The target is a DUF2604 domain-containing protein from Alphaproteobacteria, or possibly one domain of it.

Target sequence: MSDKSNHKKGDDHGDGGDKKVDLTLVVSSTEVTVKAKLEDTLLEVAEIALKKSENLGRPVADWVLRKEDGEELDLSRTVASYGFNDGDLLSLALKAGVAG

Starting binder sequence: SSEVRRRVVEELEKVYLRALRRLIEAGRRKEAFKLYYFFRDFLDQALPQVGDDAEFREALRELRERFIRLYREYLEREKAKQ

Predicted complex (target, then binder):
């Protein structure tokens, strides 16, 4: 009866956390796409973007994540709390004076 | 020298402020975003490096302010079209 593979869902796609948004992060000058679940924290998003852009030499705490309008984002908050749309642009850059 | 530094500010304005304006006018949102943050971050890293030349420092701050204002006004206009 329930012969459907569970591994591709882990469960079905009916969980409230299955909704995703495609975020485009520009990490310094490198563009990467992060498919983020709405329940993901921005810390998780930033860490994925740093890995994808091969910026592995400094901890995420040295970086600042900002919206297109310049608002600095709180990495402890969820993607859902900011109300992003697919294709939204975010800047991830080292804090002033950290780059060396 | 003061003349070299003044010329530097003028060239930065020509290269970056005009480029941002052209990208905005052309509707090239992603490219405008990339240029905006590239140059904003460049100035933020450069400003602490300016020594005792108060005139140069202020000129760079004014350029930064104009650059930011241009981009924010663009975003406000785009939101108003929603």
């Amino acid at each position: 009866m329930s012969d459907k593979s569970n591994h591709k869902k882990g469960d079905d796609h009916g969980d409230g956390g299955d909704k995703k948004v495609d975020l485009t992060l520009v990490v310094s000058s490198t563009e990467v796409t992060v498919k983020a679940k709405l329940e993901d924290t921005l810390l998780e998003v930033a860490e994925i973007a740093l890995k994808k852009s091969e910026n592995l030499g400094r901890p995420v705490a040295d970086w600042v994540l900002r919206k297109e309008d310049g608002e600095e984002l709180d990495l402890s908050r969820t993607v859902a709390s900011y109300g992003f749309n697919d294709g939204d642009l975010l800047s991830l850059a080292l804090k002033a004076g950290v780059a060396g | 020298s003061s003349e070299v530094r003044r010329r530097v500010v003028e060239e930065l304005e020509k290269v970056y402020l005009r480029a941002l304006r052209r990208l905005i006018e052309a509707g090239r949102r992603k490219e405008a975003f990339k240029l905006y943050y590239f140059f904003r971050d460049f100035l933020d890293q450069a400003l602490p490096q300016v020594g005792d030349d108060a005139e140069f420092r202020e000129a760079l701050r004014e350029l930064r302010e104009r650059f930011i204002r241009l981009y924010r006004e663009y975003l406000e206009r785009e939101k108003a079209k929603q």

All structures and outcomes here were predicted by computer, and none was measured in an experiment.

## Round 1

With lysine in place of the binder's Phe33 and methionine in place of Tyr71, predicted affinity fell far below that of the starting design, the first incumbent. Phe33, on helix 2, had rested against target Val26, Glu68, Leu89, Leu90 and Ser91, while Tyr71, on helix 3, had hydrogen-bonded to target Glu68. The variant could not be placed reliably. Lysine probably suited that largely hydrophobic patch poorly, and methionine lacked the hydroxyl, so either could have been responsible.

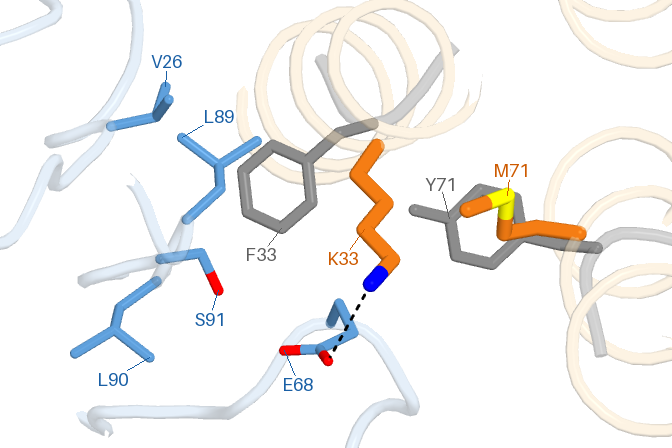
Lysine 33 and methionine 71 near target Val26, Glu68 and Leu89 to Ser91, with old side chains gray, new ones orange and target residues blue. Dashes in these pictures mark polar contacts in a single prediction; the text counts only contacts that most of the models share.

## Round 2

Glutamate in place of the binder's Lys30, with serine in place of Phe33, scored far below the incumbent. Lys30, on helix 2, had touched target Leu89 and formed a salt bridge with target Glu31. No dependable binding geometry emerged. Glutamate would have faced a like charge, and serine would have left most of the ring's space empty.

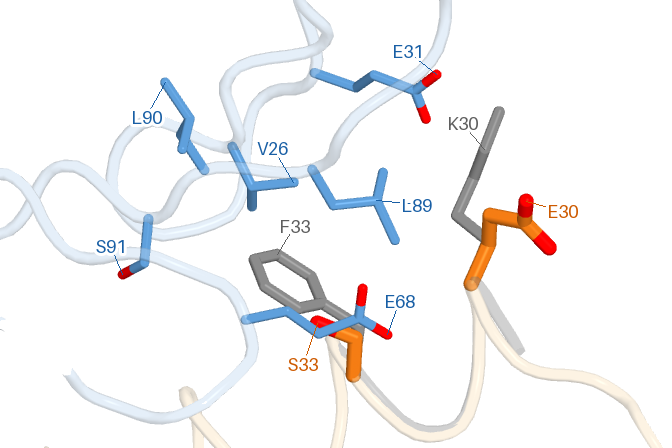
Glutamate 30 and serine 33, overlaid on the incumbent's pose, near target Val26, Glu31, Glu68 and Leu89.

## Round 3

Leucine in place of the binder's Gln45 and serine in place of Tyr71 sent computed binding sharply down. Gln45, on helix 2, had lain against target Ala96 and hydrogen-bonded to the backbone of target Gly97. Leucine's side chain could make no such bond, and serine was probably too short to reach Glu68 as tyrosine had. The variant's placement was uncertain.

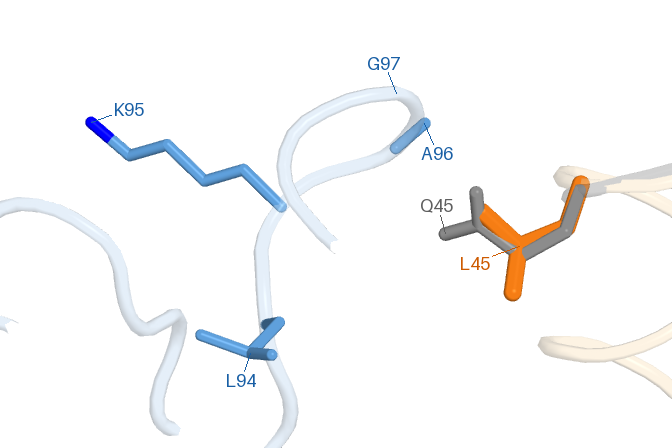
Leucine 45, overlaid on the incumbent's pose, beside target Leu94 to Gly97.

## Round 4

A binder with tyrosine in place of Arg29 and methionine in place of Arg72 ranked much lower, and its complex could not be modelled with confidence. Arg29, on helix 2, had formed a salt bridge with target Glu68 and leaned on target Leu89, whereas Arg72, on helix 3, had only grazed target Asp69. Removing positive charge near this acidic loop plausibly hurt, though neither substitution was tested alone.

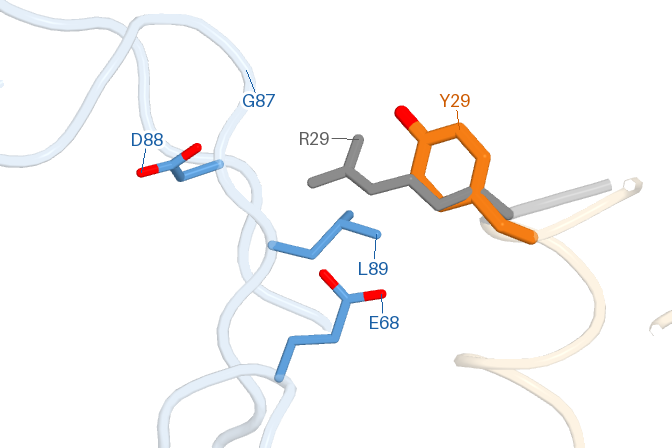
Tyrosine 29 near target Glu68, Gly87, Asp88 and Leu89.

## Round 5

Proline in place of the binder's Arg18 and phenylalanine in place of Asp41 increased predicted affinity, giving a new incumbent. Position 18, on helix 1, had no lasting target contact before or after. On helix 2, Asp41 had just brushed target Ala93, while the new ring settled against both Ala93 and Leu94. Binder Tyr37 also gained contact with Ala93 but lost its hydrogen bonds to the backbone of target Lys67 and Gly70. Added hydrophobic contact may have helped, although proline, which tends to disrupt helices, could have acted indirectly.

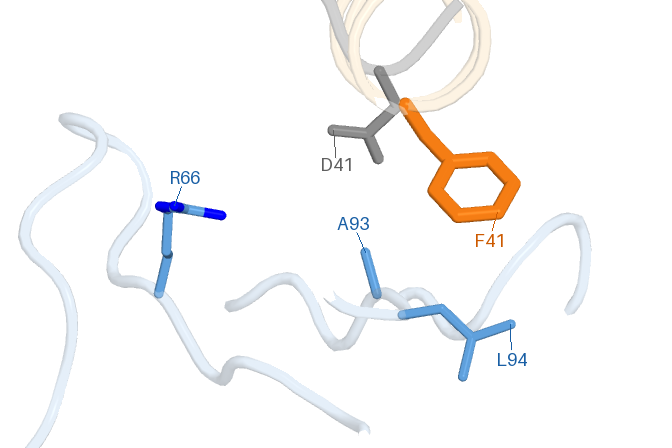
Phenylalanine 41 near target Arg66, Ala93 and Leu94.

## Round 6

Computed binding dropped steeply with aspartate in place of the binder's Phe33 and methionine in place of Phe41. Both rings were gone, and no convincing complex remained. Aspartate would have brought a negative charge to a greasy patch beside target Glu68, a likely liability, while methionine's share of the loss was unclear.

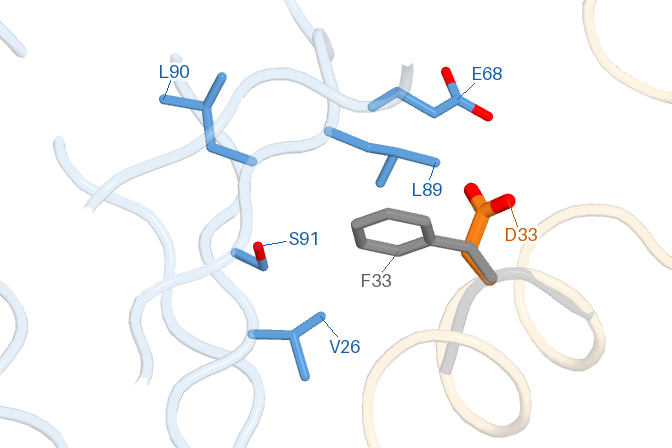
Aspartate 33, overlaid on the incumbent's pose, near target Val26, Glu68 and Leu89 to Ser91.

## Round 7

Alanine in place of the binder's Gln49, together with tryptophan in place of Leu75, ranked lower than the incumbent. Position 49, on helix 2, stayed clear of the target. On helix 3, tryptophan lay against target Glu68 and Asp69 just as leucine had, and binder Arg29 picked up contact with target Leu89. These contacts did not account for the decline.

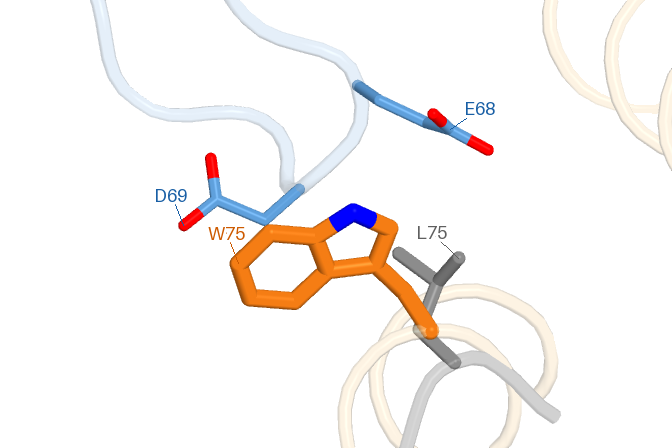
Tryptophan 75 beside target Glu68 and Asp69.

## Round 8

The binder with methionine in place of Phe33 and phenylalanine in place of Tyr71 scored far below the incumbent. Although both substitutions were conservative, it found no trustworthy position on the target. This suggested that hydrophobic bulk was not enough, and that the flat ring at 33, the hydroxyl bonding to target Glu68, or both, mattered.

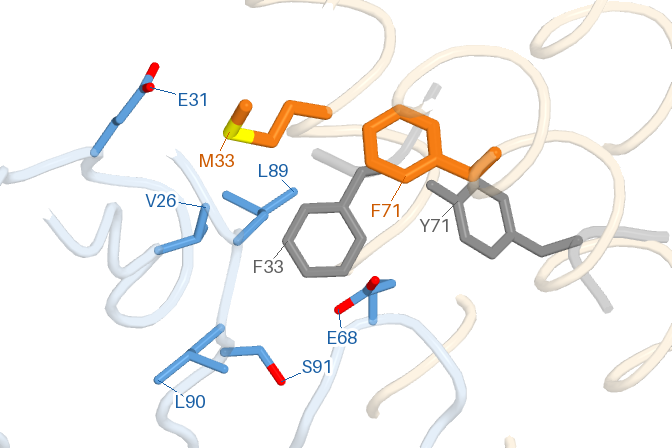
Methionine 33 and phenylalanine 71 near target Val26, Glu31, Glu68 and Leu89 to Ser91.

## Round 9

Predicted affinity decreased greatly with aspartate in place of the binder's Tyr71 and valine in place of Leu75, and the binding arrangement became uncertain. Both original residues had rested on the target's acidic loop at Glu68 and Asp69. Aspartate was probably repelled there, and valine had less reach than leucine.

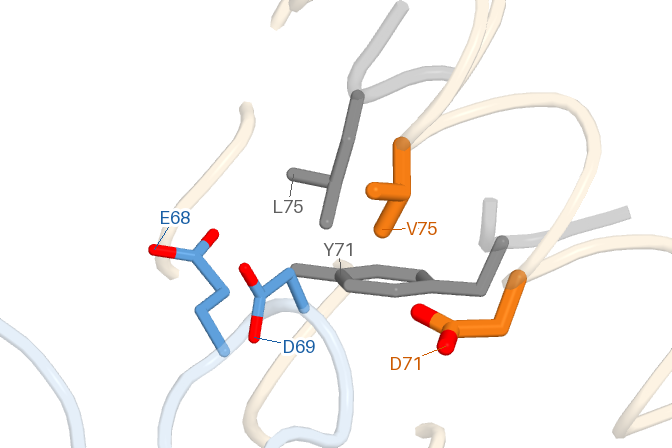
Aspartate 71 and valine 75 near target Glu68 and Asp69.

## Round 10

Glycine in place of the binder's Phe33 and alanine in place of Leu75 ranked far lower, leaving no reliable model of the complex. The pair presumably stripped away packing against both the target's strands and its acidic loop, and glycine may also have loosened helix 2.

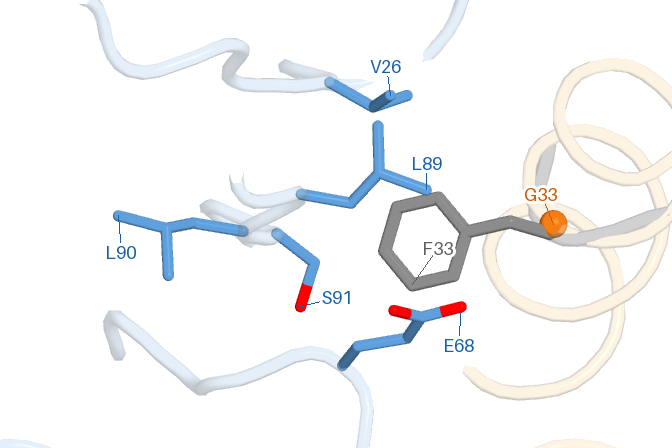
Glycine 33, overlaid on the incumbent's pose, near target Val26, Glu68 and Leu89 to Ser91.

## Round 11

With phenylalanine in place of the binder's Tyr37 and asparagine in place of Phe41, computed binding went up greatly, and the variant became the incumbent. Tyr37, on helix 2, had by then lain against target Val26, Ser28 and Ser91 to Ala93, hydrogen-bonding to the Leu92 backbone. Phe37 instead met target Arg66, Glu68 and Ser91, while Asn41 only skimmed Ser91 and Ala93. Losing the hydroxyl and a bulky neighbour may have let the ring seat better, but the two effects could not be separated. A ring at 41 was evidently dispensable.

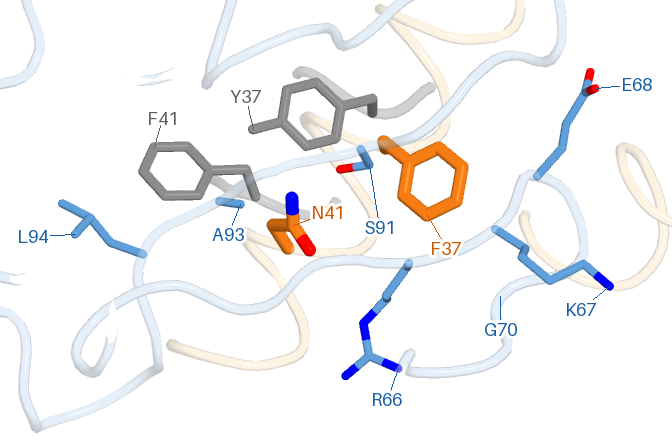
Phenylalanine 37 and asparagine 41 near target Arg66, Glu68, Ser91 and Ala93.

## Round 12

Threonine in place of the binder's Ile24, with asparagine in place of Gln45, decreased predicted affinity. Position 24, on helix 1, made no persistent target contact. In this incumbent Gln45 hydrogen-bonded to the backbone of target Leu94; the shorter asparagine lost that bond but kept touching target Ala96. Reduced reach was one possible cause, and poorer packing within the binder another.

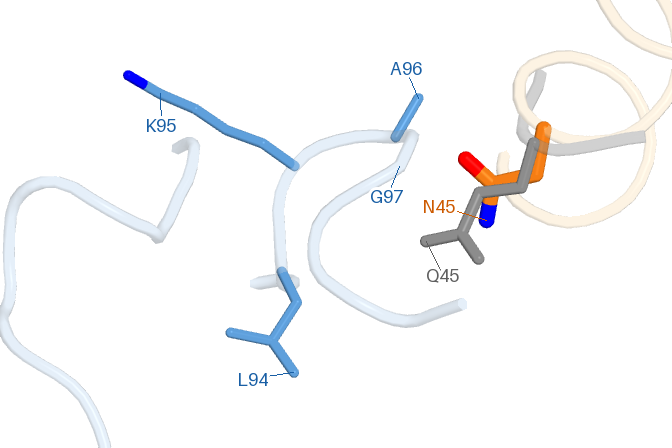
Asparagine 45 beside target Leu94 to Gly97.

## Round 13

Asparagine in place of the binder's Gln45, now with arginine in place of Gln49, also scored below the incumbent. Asn45 bonded to the backbone of target Gly97, giving up glutamine's contacts with Leu94 and Ala96, and Arg49 made only glancing contact with target Gly100. Two losses sharing asparagine suggested that glutamine's extra length was useful.

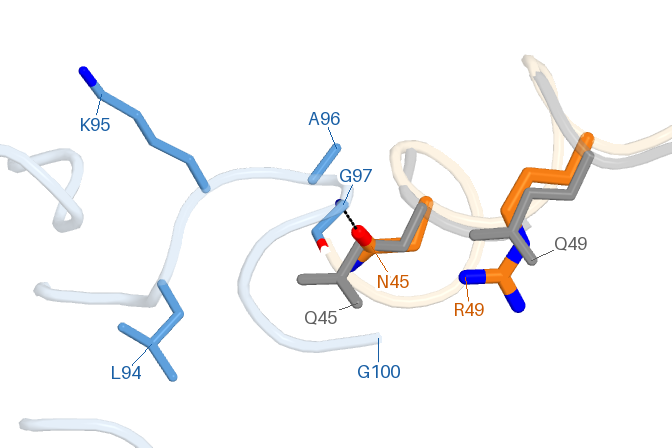
Asparagine 45 and arginine 49 near target Leu94 to Gly97 and Gly100.

## Round 14

Leucine in place of the binder's Lys30 and glutamate in place of Arg57 left computed binding essentially unchanged, so the incumbent stayed. Leu30 lost the salt bridge to target Glu31 and only lightly touched that residue, Val26 and Leu89. Binder Lys34 gained a hydrogen bond to the backbone of target Ser29, perhaps compensating. Position 57, on helix 3, remained off the interface.

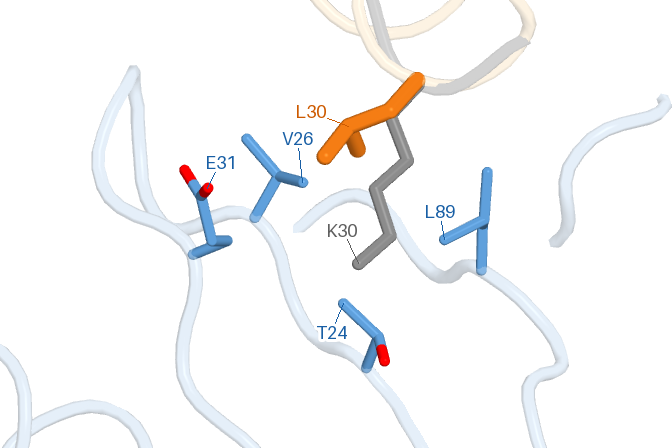
Leucine 30 near target Thr24, Val26, Glu31 and Leu89.

## Round 15

The binder ranked lower with tyrosine in place of Gln45 and asparagine in place of Tyr71. Tyr45 lost the bond to target Leu94 and scarcely reached Ala96. Asn71 hydrogen-bonded to the backbone of target Glu68 but lacked the ring's packing against it. The complex survived without Tyr71 here, though both positions seemed to fit less snugly.

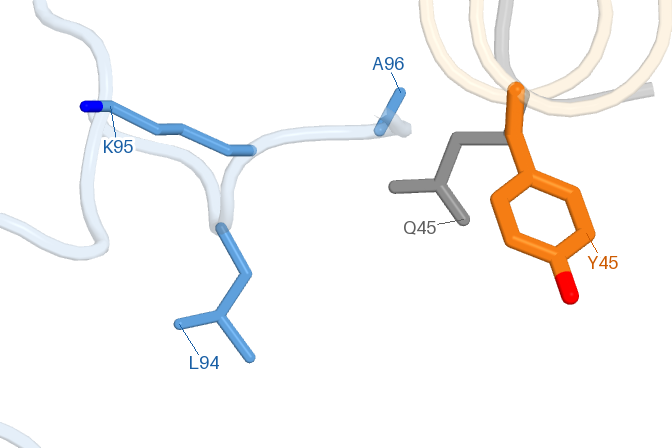
Tyrosine 45 beside target Leu94, Lys95 and Ala96.

## Round 16

Leucine in place of the binder's Lys30, with valine in place of Pro48, increased predicted affinity and produced a new incumbent. Leu30 behaved as in round 14, and binder Lys34 again bonded to target Ser29. On helix 2, Val48 nestled against target Ala96, which proline had not consistently reached, while binder Gln45 lost its bond to target Leu94. Since leucine had been neutral alongside glutamate 57, valine's hydrophobic contact was the likelier source of the gain.

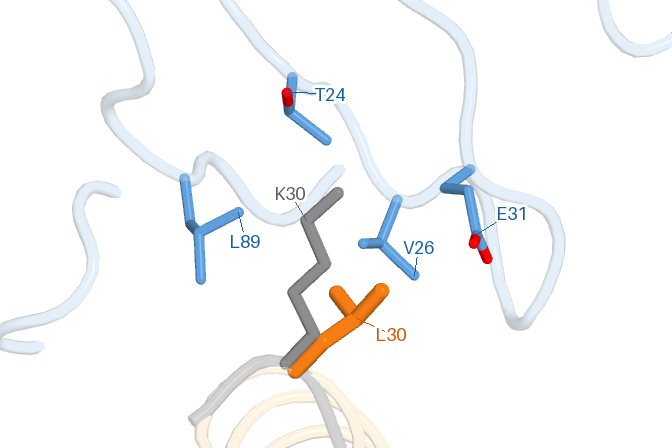
Leucine 30 with target Thr24, Val26, Glu31 and Leu89.

## Round 17

Aspartate in place of the binder's Glu13 and lysine in place of Arg21 scored level with the incumbent and were not kept. Both preserved charge at helix 1 positions away from the target. Binder Lys34 lost its bond to target Ser29, suggesting that this bond contributed little.

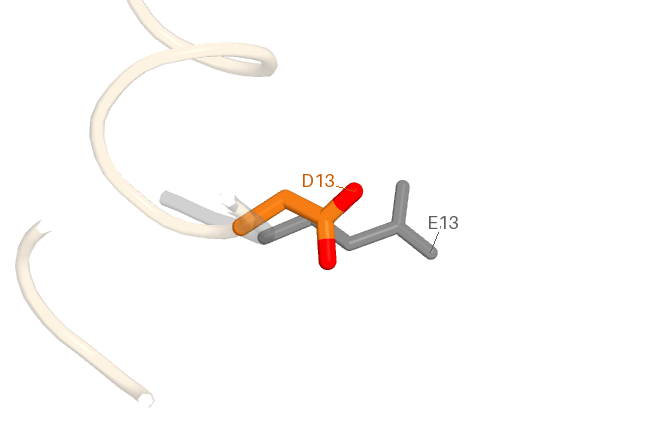
Aspartate 13, with no target residue close enough to draw.

## Round 18

With asparagine in place of the binder's Lys34 and methionine in place of Asn41, computed binding went far down. Lys34, on helix 2, had lain against target Val26, bonded to Ser29 and formed a salt bridge with Glu31; asparagine kept only a faint touch on Val26. Met41 grazed target Ala93, and binder Phe37 gained contact with target Gly70. With Lys30 already gone, losing the remaining salt bridge to Glu31 was a plausible cause, though methionine may have contributed.

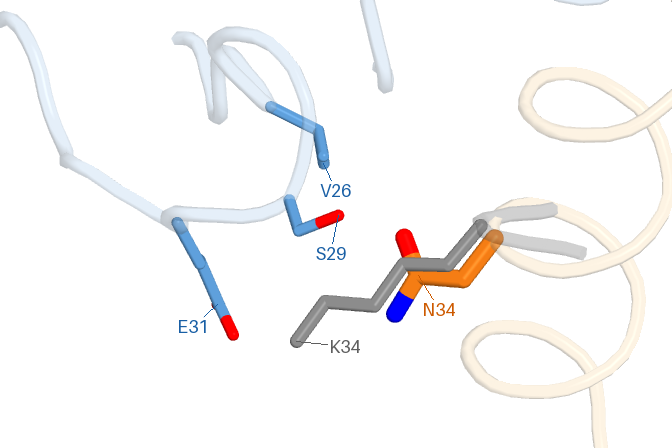
Asparagine 34 near target Val26, Ser29 and Glu31.

## Round 19

Tyrosine in place of the binder's Phe33 and serine in place of Arg40 made no appreciable difference to predicted affinity, and the incumbent stood. Tyr33 kept the ring's contacts and added a hydrogen bond to target Ser91. Serine removed the positive charge that helix 2 had held near target Arg66. Other shifts may have offset these apparent benefits: binder Leu30 and Lys34 packed more closely around target Glu31, but the binder's Arg29, Lys34 and Phe37 lost contact with target Leu89, Ser29 and Arg66, respectively.

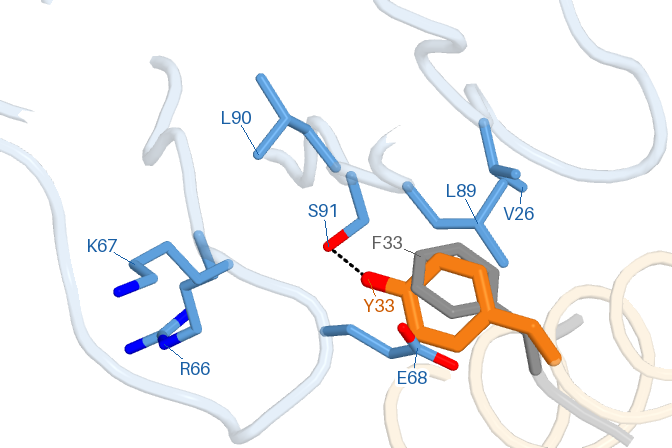
Tyrosine 33 near target Val26, Arg66 to Glu68 and Leu89 to Ser91.

## The final design

The round 16 design was best overall, ranking far above the start with a confidently predicted interface. It carried Pro18, Leu30, Phe37, Asn41 and Val48.

Final binder sequence: SSEVRRRVVEELEKVYLPALRRLIEAGRRLEAFKLYFFFRNFLDQALVQVGDDAEFREALRELRERFIRLYREYLEREKAKQ

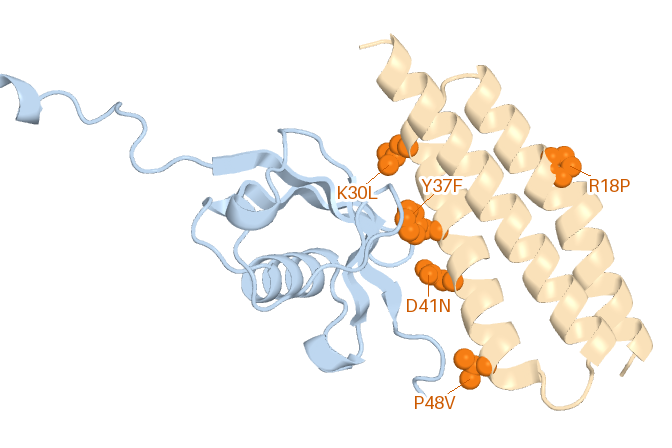
The final complex, with the target pale blue, the binder pale orange and side chains that differ from the start as orange spheres.

## What the target wants

The predictions favored a binder that laid helix 2 across the target's strands and braced helix 3 against its acidic loop. Because substitutions came in pairs, the preferences at single positions remain inferences.

At the centre, they favored an aromatic ring at binder position 33, over target Val26 and Leu89 to Ser91, and phenylalanine at 37 paired with the smaller, polar asparagine at 41. Around these rings, they favored positive charges at 29 and 34, facing target Glu68 and Glu31; tyrosine at 71, to bond with and cover Glu68; and leucine at 75, against Glu68 and Asp69. Near target Ala96, they favored glutamine at 45 for backbone hydrogen bonding and a small hydrophobic residue such as valine at 48.

The changes to avoid, on these predictions, were non-aromatic residues at 33, acids facing the target's glutamates, removal of the charge at 29 or 34, and replacement of binder Gln45 or Tyr71. Extra bulk at 75 brought no evident benefit, while the lysine at 30 and the arginine at 40 appeared dispensable.